Mutating a minibinder against a DUF3997 protein

The target is a DUF3997 domain-containing protein from Gammaproteobacteria.

Target sequence: MKKVFFSIIIVFLVSCDYGVEWKDRPYEVIWIDTSDNRTLNREVDENTSIGRVEAEVIAVGSNQKYVVVKQKPVGGDSISFFYIEREKDGKYLNADEITQGPFTETRYLVLKSELGLPEFSKEF

Starting binder: NEEREEMERNLERAAKVVKKMSVWELRNYMTLTAHRMKRTESEIKKEEYRRKYELAFEELERRLAQ

Predicted structure:
Amino acid sequence: MKKVFFSIIIVFLVSCDYGVEWKDRPYEVIWIDTSDNRTLNREVDENTSIGRVEAEVIAVGSNQKYVVVKQKPVGGDSISFFYIEREKDGKYLNADEITQGPFTETRYLVLKSELGLPEFSKEF
Amino acid sequence: NEEREEMERNLERAAKVVKKMSVWELRNYMTLTAHRMKRTESEIKKEEYRRKYELAFEELERRLAQ
């Protein structure tokens, strides 16, 4: 009976899905369980990542200097924009130490022009 | 060995950073480490993932118990 019970438990645990939908090392966009639980994360080593932008990430892009994110907060209609300066980011920083935002679209477009932020290359 | 010593240094760093994480960051960290632990065949990496998960879980429990 232990083997049957163990198999049933494994089946229930495997029902949790995840996937990497975009990667520009050390950055990844990952979804977990449902497609609208999509977040931006940064690798800190080969084994772990730390969150950078909360769900729901709906677009992402990057160049050599920046990563940019468009977000629609869960349960809301307002669109928020974020950027990260890659060279200032580091292992074991928290999101509030490095992620810039949230910005309105109007403010984001000014920053995009001033900083040379990249286009969004992937939409979800 | 050298791999285990590096793991212990990584865990020491992780222990410090989890105390600064928001509740969202803690839960996200736990979810990602759990998924990655199941997918690796490396026993050293599995142990590192498990212990990182435990660090974040214990910190979340500590906050909820206050």
């Amino acid at each position: 009976m232990k083997k049957v019970f163990f198999s049933i438990i494994i089946v229930f645990l495997v029902s949790c899905d995840y996937g990497v939908e975009w990667k520009d090392r050390p950055y990844e966009v990952i979804w977990i369980d449902t497609s609208d639980n999509r977040t931006l994360n940064r690798e800190v080593d080969e084994n772990t990542s730390i969150g950078r932008v909360e769900a729901e990430v709906i677009a992402v892009g990057s160049n050599q200097k920046y990563v940019v994110v468009k977000q629609k907060p869960v349960g809301g209609d307002s669109i928020s924009f974020f950027y990260i300066e890659r060279e200032k980011d580091g292992k074991y920083l928290n999101a509030d130490e490095i992620t810039q935002g949230p910005f309105t679209e109007t403010r984001y477009l000014v920053l995009k022009s001033e900083l040379g932020l990249p286009e969004f290359s992937k939409e979800f | 060995n050298e791999e285990r010593e590096e793991m212990e240094r990584n865990l020491e760093r992780a222990a410090k950073v989890v105390k600064k994480m928001s509740v969202w960051e803690l839960r996200n960290y736990m979810t990602l480490t759990a998924h990655r632990m199941k997918r690796t065949e490396s026993e050293i990496k599995k142990e590192e993932y498990r212990r990182k998960y435990e660090l974040a879980f214990e910190e979340l429990e500590r906050r909820l118990a206050q």

All structures and binding effects described here are computed, and none has been measured.

1. What does S22Q do? Binder S22 sits in the loop before helix 2 and has no steady contact with the target. Result: the modelled interaction gets stronger, and this mutant becomes the incumbent, the best design so far and the base for the next mutations. Q22 grazes target A95 and D96, while binder W24 gains packing against target A95 and binder N10 against target D45. Since the glutamine's own contact is so light, the benefit may be indirect.

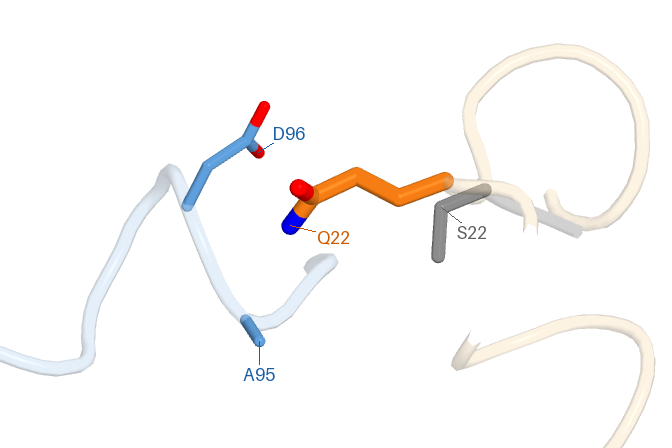
S22Q beside target A95 and D96, with the old side chain in gray, the new one in orange and target residues in blue. Here and below, any dashes link polar atoms that lie close in one sampled model; the description keeps to bonds found in a majority of the models.

2. How does Y49L fare in helix 3? The binder's tyrosine rests against target N47 and hydrogen-bonds to its backbone. Result: a predicted gain, so Y49L joins S22Q in the incumbent. Leucine keeps the packing and gives up the hydrogen bond, which suggests that a compact nonpolar side chain suits this spot better than a large ring.

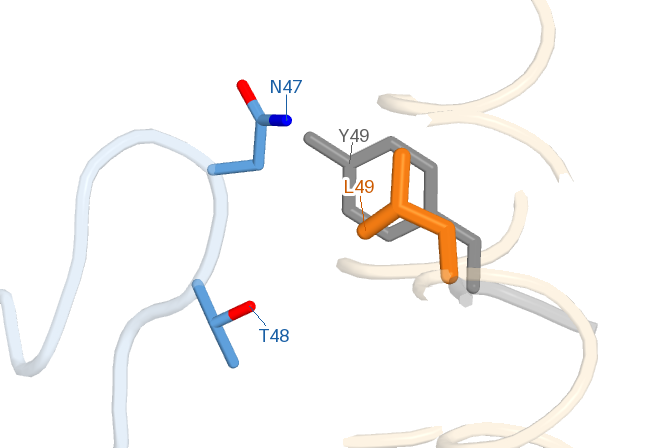
Y49L next to target N47 and T48.

3. What happens with E25L in helix 2? Binder E25 hydrogen-bonds to target N94 and the backbone of A95. Result: a large predicted loss. Leucine lies against target G51 and N94 but cannot accept hydrogen bonds with its side chain. Binder K20 and K38 also lose their salt bridges to target E97 and D17, respectively. The glutamate probably acts as a polar anchor that nonpolar packing cannot replace.

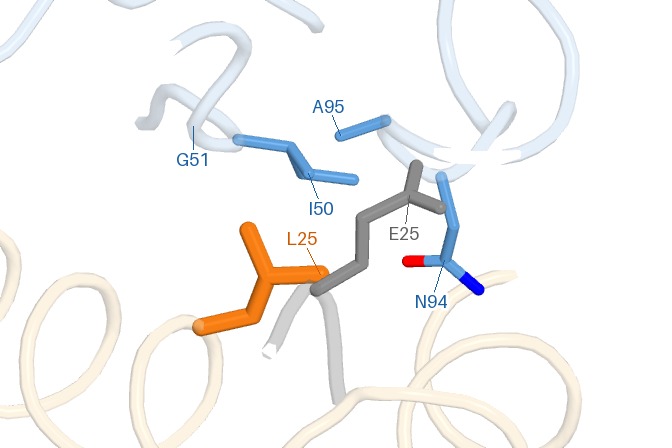
E25L among target I50, G51, N94 and A95.

4. What comes of E25D/R36E/K52N? Besides shortening E25, this reverses the charge of R36 in helix 2, which pairs with target E28 and hydrogen-bonds to target Y18 and the N47 backbone. It also replaces K52 in helix 3, a partner of target D45 and T48. Result: the modelled interaction is about the same, and the incumbent stays. The binder shifts, with D25 bonding to the backbone of target G51, E36 leaning on target N47, and N52 making no lasting contact. The original salt bridges may be dispensable, though the mutations could also offset one another.

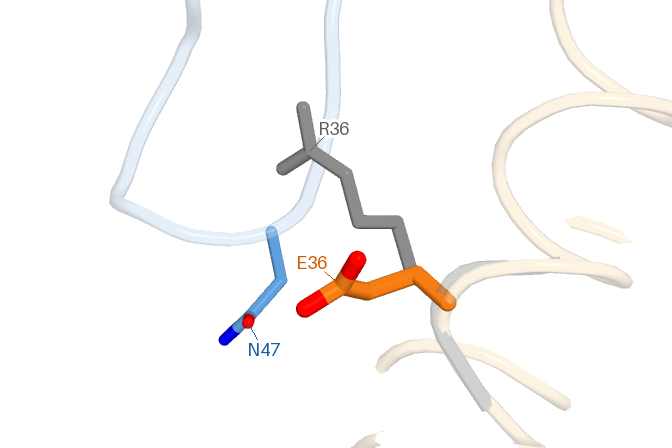
R36E near target N47, with the old binder overlaid on the new pose.

5. Where does Q22N/H35I/R36T lead? Binder Q22 brushes target N94, A95 and D96, H35 in helix 2 lies against target D17, Y18 and I32, and R36 has its polar links to target Y18, E28 and N47. Result: the modelled interaction gets weaker. N22 loses steady contact, I35 retains target Y18 and I32, and T36 rests on target N47. The bond from binder E25 to target N94 disappears, which may contribute, but no single mutation can be blamed.

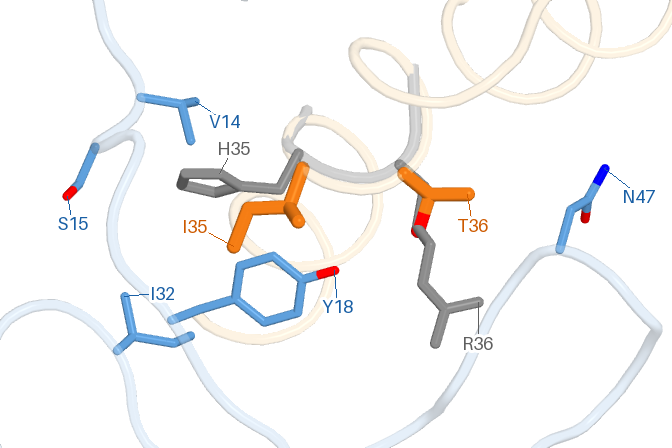
H35I and R36T overlaid on the old binder, with target V14, S15, Y18, I32 and N47.

6. What about R36S alone? It removes the arginine that reaches target Y18, E28 and N47. Result: predicted binding is essentially unchanged, and the mutation is not kept. Serine still bonds to the backbone of target N47, and binder R39 picks up a hydrogen bond to target Y18. The salt bridge to target E28 appears to add little overall, perhaps because water competes well for such charges.

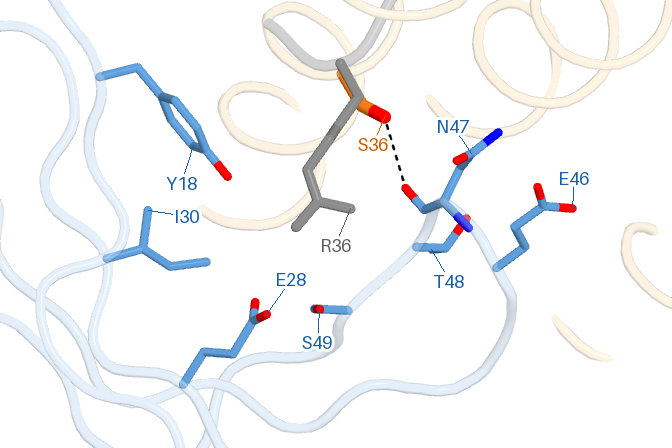
R36S with surrounding target residues, including Y18, E28 and N47.

7. How does W24K/Y29H/R36L play out in helix 2? Binder W24 spreads across target G51, R52, V53, E54 and A95, Y29 covers target T48 and I50, and R36 links to target Y18, E28 and N47. Result: the modelled interaction gets much weaker. In a shifted pose, K24 only skims target E54, H29 keeps T48 but not I50, and L36 meets target Y18 and N47. Binder E25 loses its hydrogen bonds too. Reduced aromatic packing is a plausible cause, although the mutations are not separated.

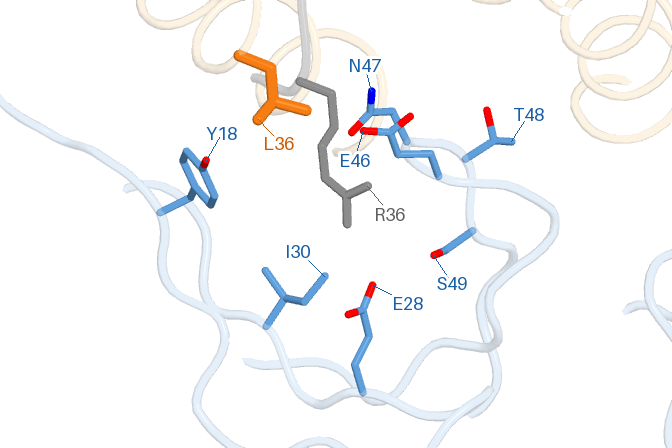
R36L with nearby target residues, including Y18, E28 and N47.

8. What is the effect of R13Y/Q22Y/R36T? Binder R13 in helix 1 lies against target Y92, Q22 lightly touches the target around A95, and R36 reaches target Y18, E28 and N47. Result: the predicted loss is large. Y13 still meets target Y92, Y22 grazes target D96, and T36 sits against target N47. Binder W24 lets go of target A95 and binder E25 of target N94. Disturbing that patch may matter, but the contacts do not explain the size of the loss.

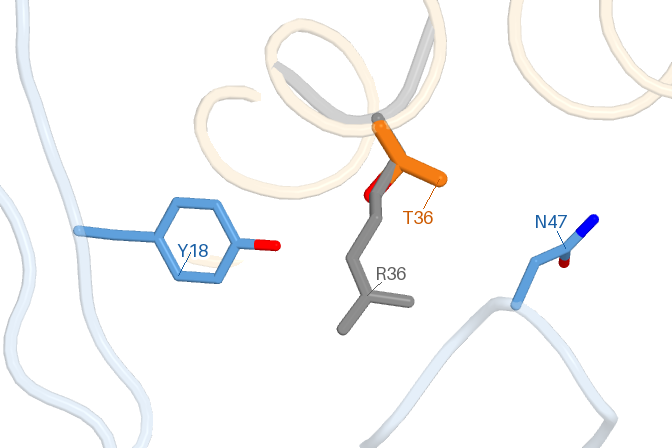
R36T by target Y18 and N47, with the old binder superimposed.

9. Does N28D change anything? Binder N28, in helix 2, hydrogen-bonds to target N41. Result: a predicted loss. Aspartate bonds to target T39 instead, and binder R39 loses its salt bridge to target D17. The two side chains are similar in size, so the likely cost is the added negative charge or the missing hydrogen-bond donor.

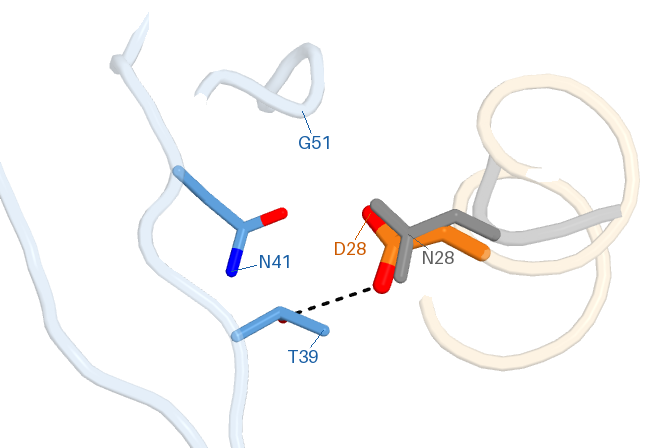
N28D with target T39, N41 and G51.

10. What follows from the charge reversal K38E? Binder K38, in helix 2, forms a salt bridge with target D17. Result: the modelled interaction holds level, and the incumbent is retained. E38 just reaches target C16, while binder R39 trades its own bridge to target D17 for a bond to the C16 backbone. This part of the interface seems able to rearrange at little cost.

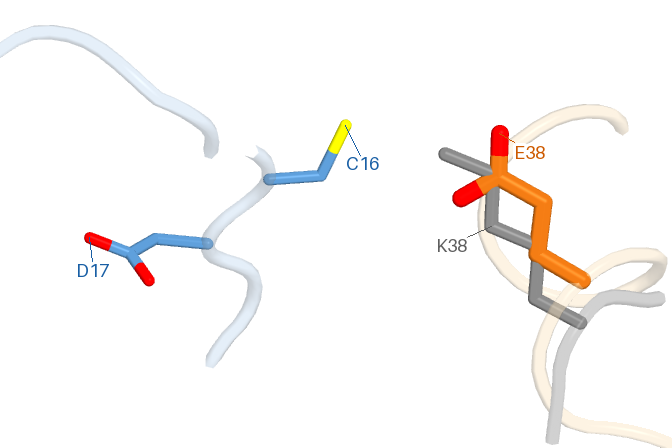
K38E beside target C16 and D17.

11. How does the binder respond to E25P? Proline replaces the glutamate that bonds to target N94 and A95. Result: the modelled interaction weakens. P25 finds no steady partner, and binder W24 loses its contact with target A95. The missing polar anchor is again a likely reason, and proline may also alter the start of helix 2.

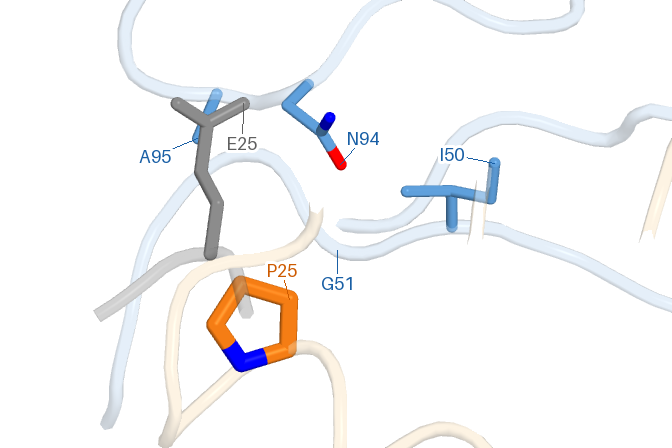
E25P near target I50, G51, N94 and A95.

12. What does W24H/H35F/K52Y bring? Binder W24 covers the target from G51 to E54, plus A95. Binder H35 touches target D17, Y18 and I32, and K52 engages target D45 and T48. Result: a large loss in predicted binding. H24 has only a glancing contact with target E54, although F35 lies against target C16, D17 and Y18, and Y52 bonds to target D45. Binder E25 and N28 lose their original hydrogen bonds. As in mutant 7, removing the tryptophan is a leading suspect, but it is not isolated.

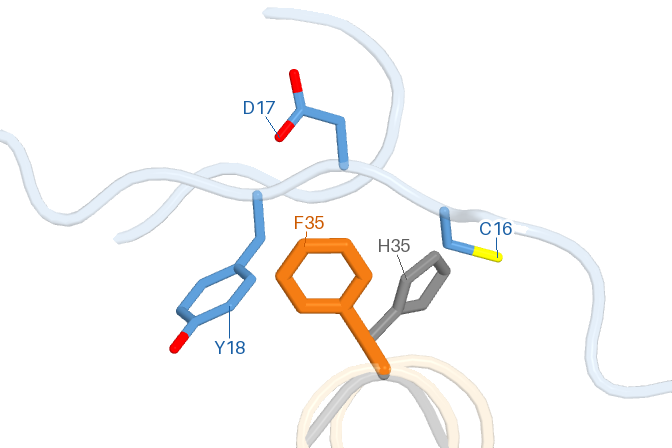
H35F against target C16, D17 and Y18, with the old binder overlaid.

13. How does E25Q/R36T/L49F compare? It neutralizes the glutamate facing target N94 and A95, shortens the arginine facing target E28, and enlarges the leucine on target N47. Result: the modelled interaction gets weaker. Q25 bonds to target N94 and the G51 backbone but no longer to A95, T36 contacts target N47 and T48, and F49 moves onto target T48. Either the lost charge at binder position 25 or the return of a ring at 49 could contribute.

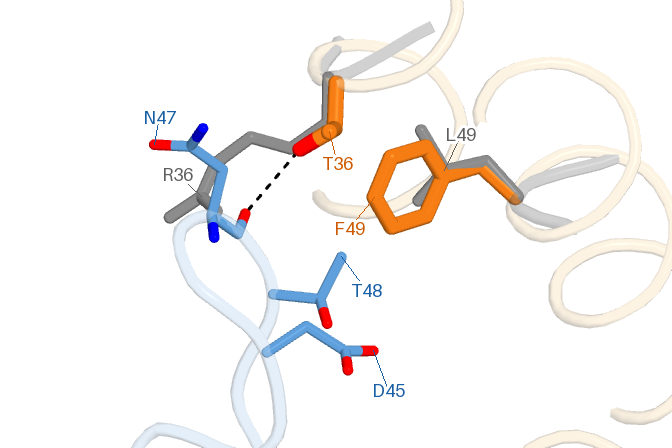
R36T and L49F overlaid on the old binder, near target D45, N47 and T48.

14. What happens with Y29F/R36S/T40V? Binder Y29 rests on target T48 and I50, R36 links to target Y18, E28 and N47, and T40, in the loop after helix 2, has no steady partner. Result: a predicted gain, and all three mutations enter the incumbent. F29 keeps the ring's contacts, S36 bonds to the backbone of target N47, and V40 adds packing on that same residue. Because R36S alone makes little difference, the gain plausibly comes from the valine, the removal of the tyrosine hydroxyl, or the combination.

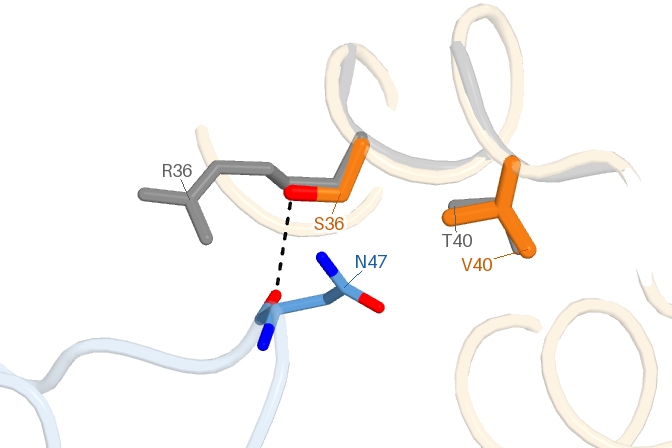
R36S and T40V around target N47, with the old binder superimposed.

15. What does L49T/E54V/F57L do to helix 3? Binder L49 sits against target N47, while binder E54 and F57 have no regular target contact. Result: there is a predicted loss. T49 adds a hydrogen bond to target N47, V54 stays clear, and L57 meets target F6 and I10. The binder changes position, and its K20 loses hold of target N94 and E97. The new contacts apparently do not make up for those displaced.

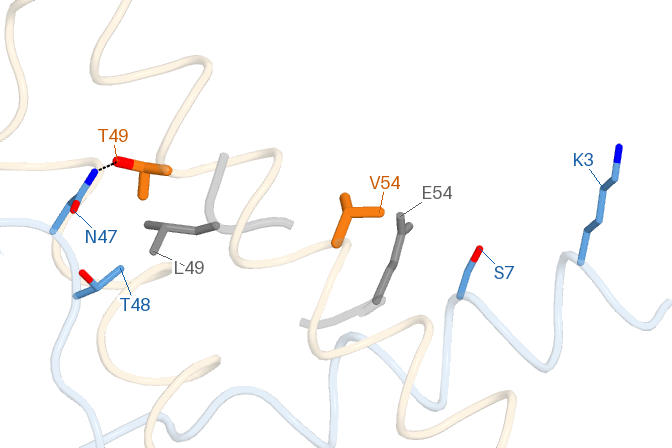
L49T and E54V with target K3, S7, N47 and T48.

16. Where do the smaller side chains of F29L/H35A/L49S lead? Binder F29 covers target T48 and I50, H35 touches target Y18 and I32, and L49 meets target N47. Result: the modelled interaction becomes far weaker. The pose moves, L29 loses target I50, and A35 loses target I32, while S49 hydrogen-bonds to target N47. Thinner packing over the two isoleucines may be the cost, though each mutation's share is unknown.

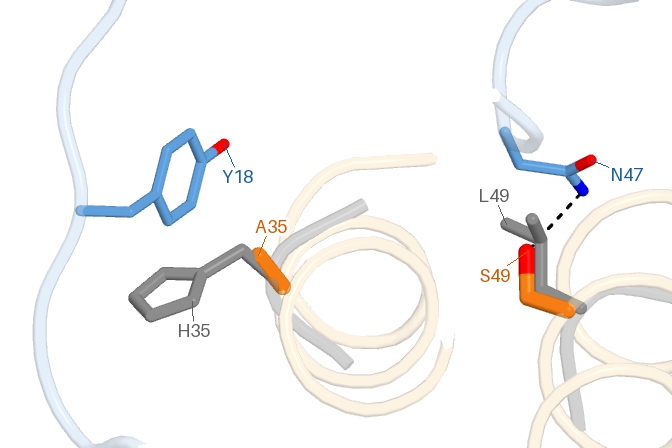
H35A and L49S overlaid on the old binder, beside target Y18 and N47.

17. What does K52Y do on its own? Binder K52 now forms a salt bridge with target D45 and hydrogen-bonds to target T48 and Y92. Result: no appreciable predicted change, so the incumbent keeps its lysine. Tyrosine retains only the packing on target T48. The lysine's polar contacts may be worth little, or new packing elsewhere, such as binder A34 on target V14, may compensate.

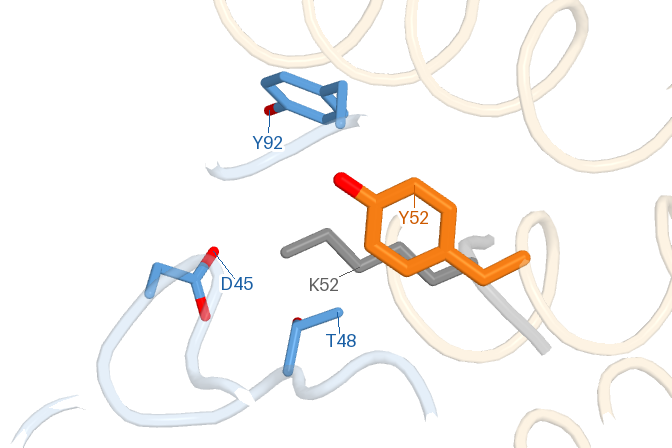
K52Y among target D45, T48 and Y92.

18. How does V17I/L32F/L49K turn out? Binder V17 in helix 1 nestles among target I50, Y92, L93 and N94. Binder L32 in helix 2 meets target I30, I32, N41 and S49, and L49 rests on target N47. Result: a large predicted loss. With the binder repositioned, I17 loses target I50 and L93, F32 loses target I32, and K49 bonds to target T48 and the E46 backbone. Extra bulk at closely fitted sites may push the binder out of place, and the new charge could also play a part.

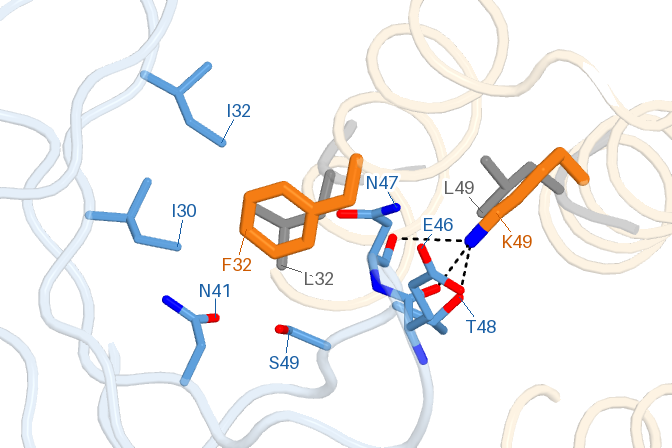
L32F and L49K with target residues including I30, I32, N41, E46 and T48.

The best design overall is mutant 14, which carries S22Q/Y29F/R36S/T40V/Y49L. Its modelled interaction is much stronger than that of the starting binder, and its interface is predicted with confidence.

Final binder: NEEREEMERNLERAAKVVKKMQVWELRNFMTLTAHSMKRVESEIKKEELRRKYELAFEELERRLAQ

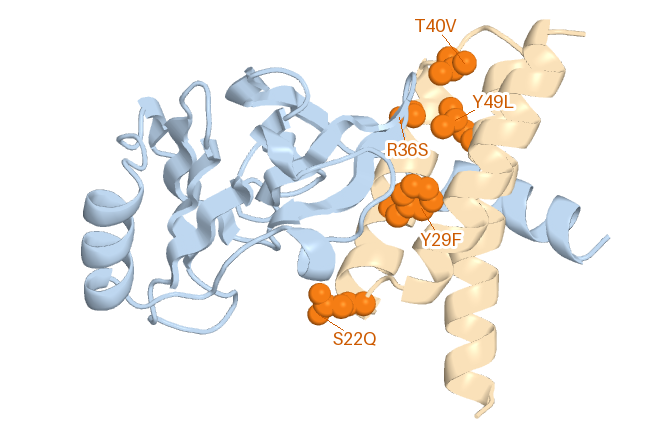
The final complex, with the target in pale blue, the binder in pale orange and the side chains changed from the start as orange spheres.

What does this target want from a binder? The predictions favor a helix 2 that combines broad packing with well-placed polar groups. The clearest evidence supports glutamate at binder position 25, facing target N94 and A95, and a neutral amide at 28, facing target N41. Combined mutations also point to tryptophan at 24 across target G51 to E54, an aromatic ring at 29 over target T48 and I50, and keeping V17, L32 and H35 against the target's hydrophobic residues.

Around target N47, the predictions favor compact side chains: leucine at binder position 49 and, as part of a combination, serine at 36 and valine at 40. Glutamine at 22 also helps, while the salt bridges from binder positions 36, 38 and 52 can each be given up with little predicted effect. The changes to avoid are leucine or proline at 25 and aspartate at 28. With less certainty, the predictions also discourage replacing W24, enlarging 17 or 32, and putting threonine at 36 or a polar residue at 49.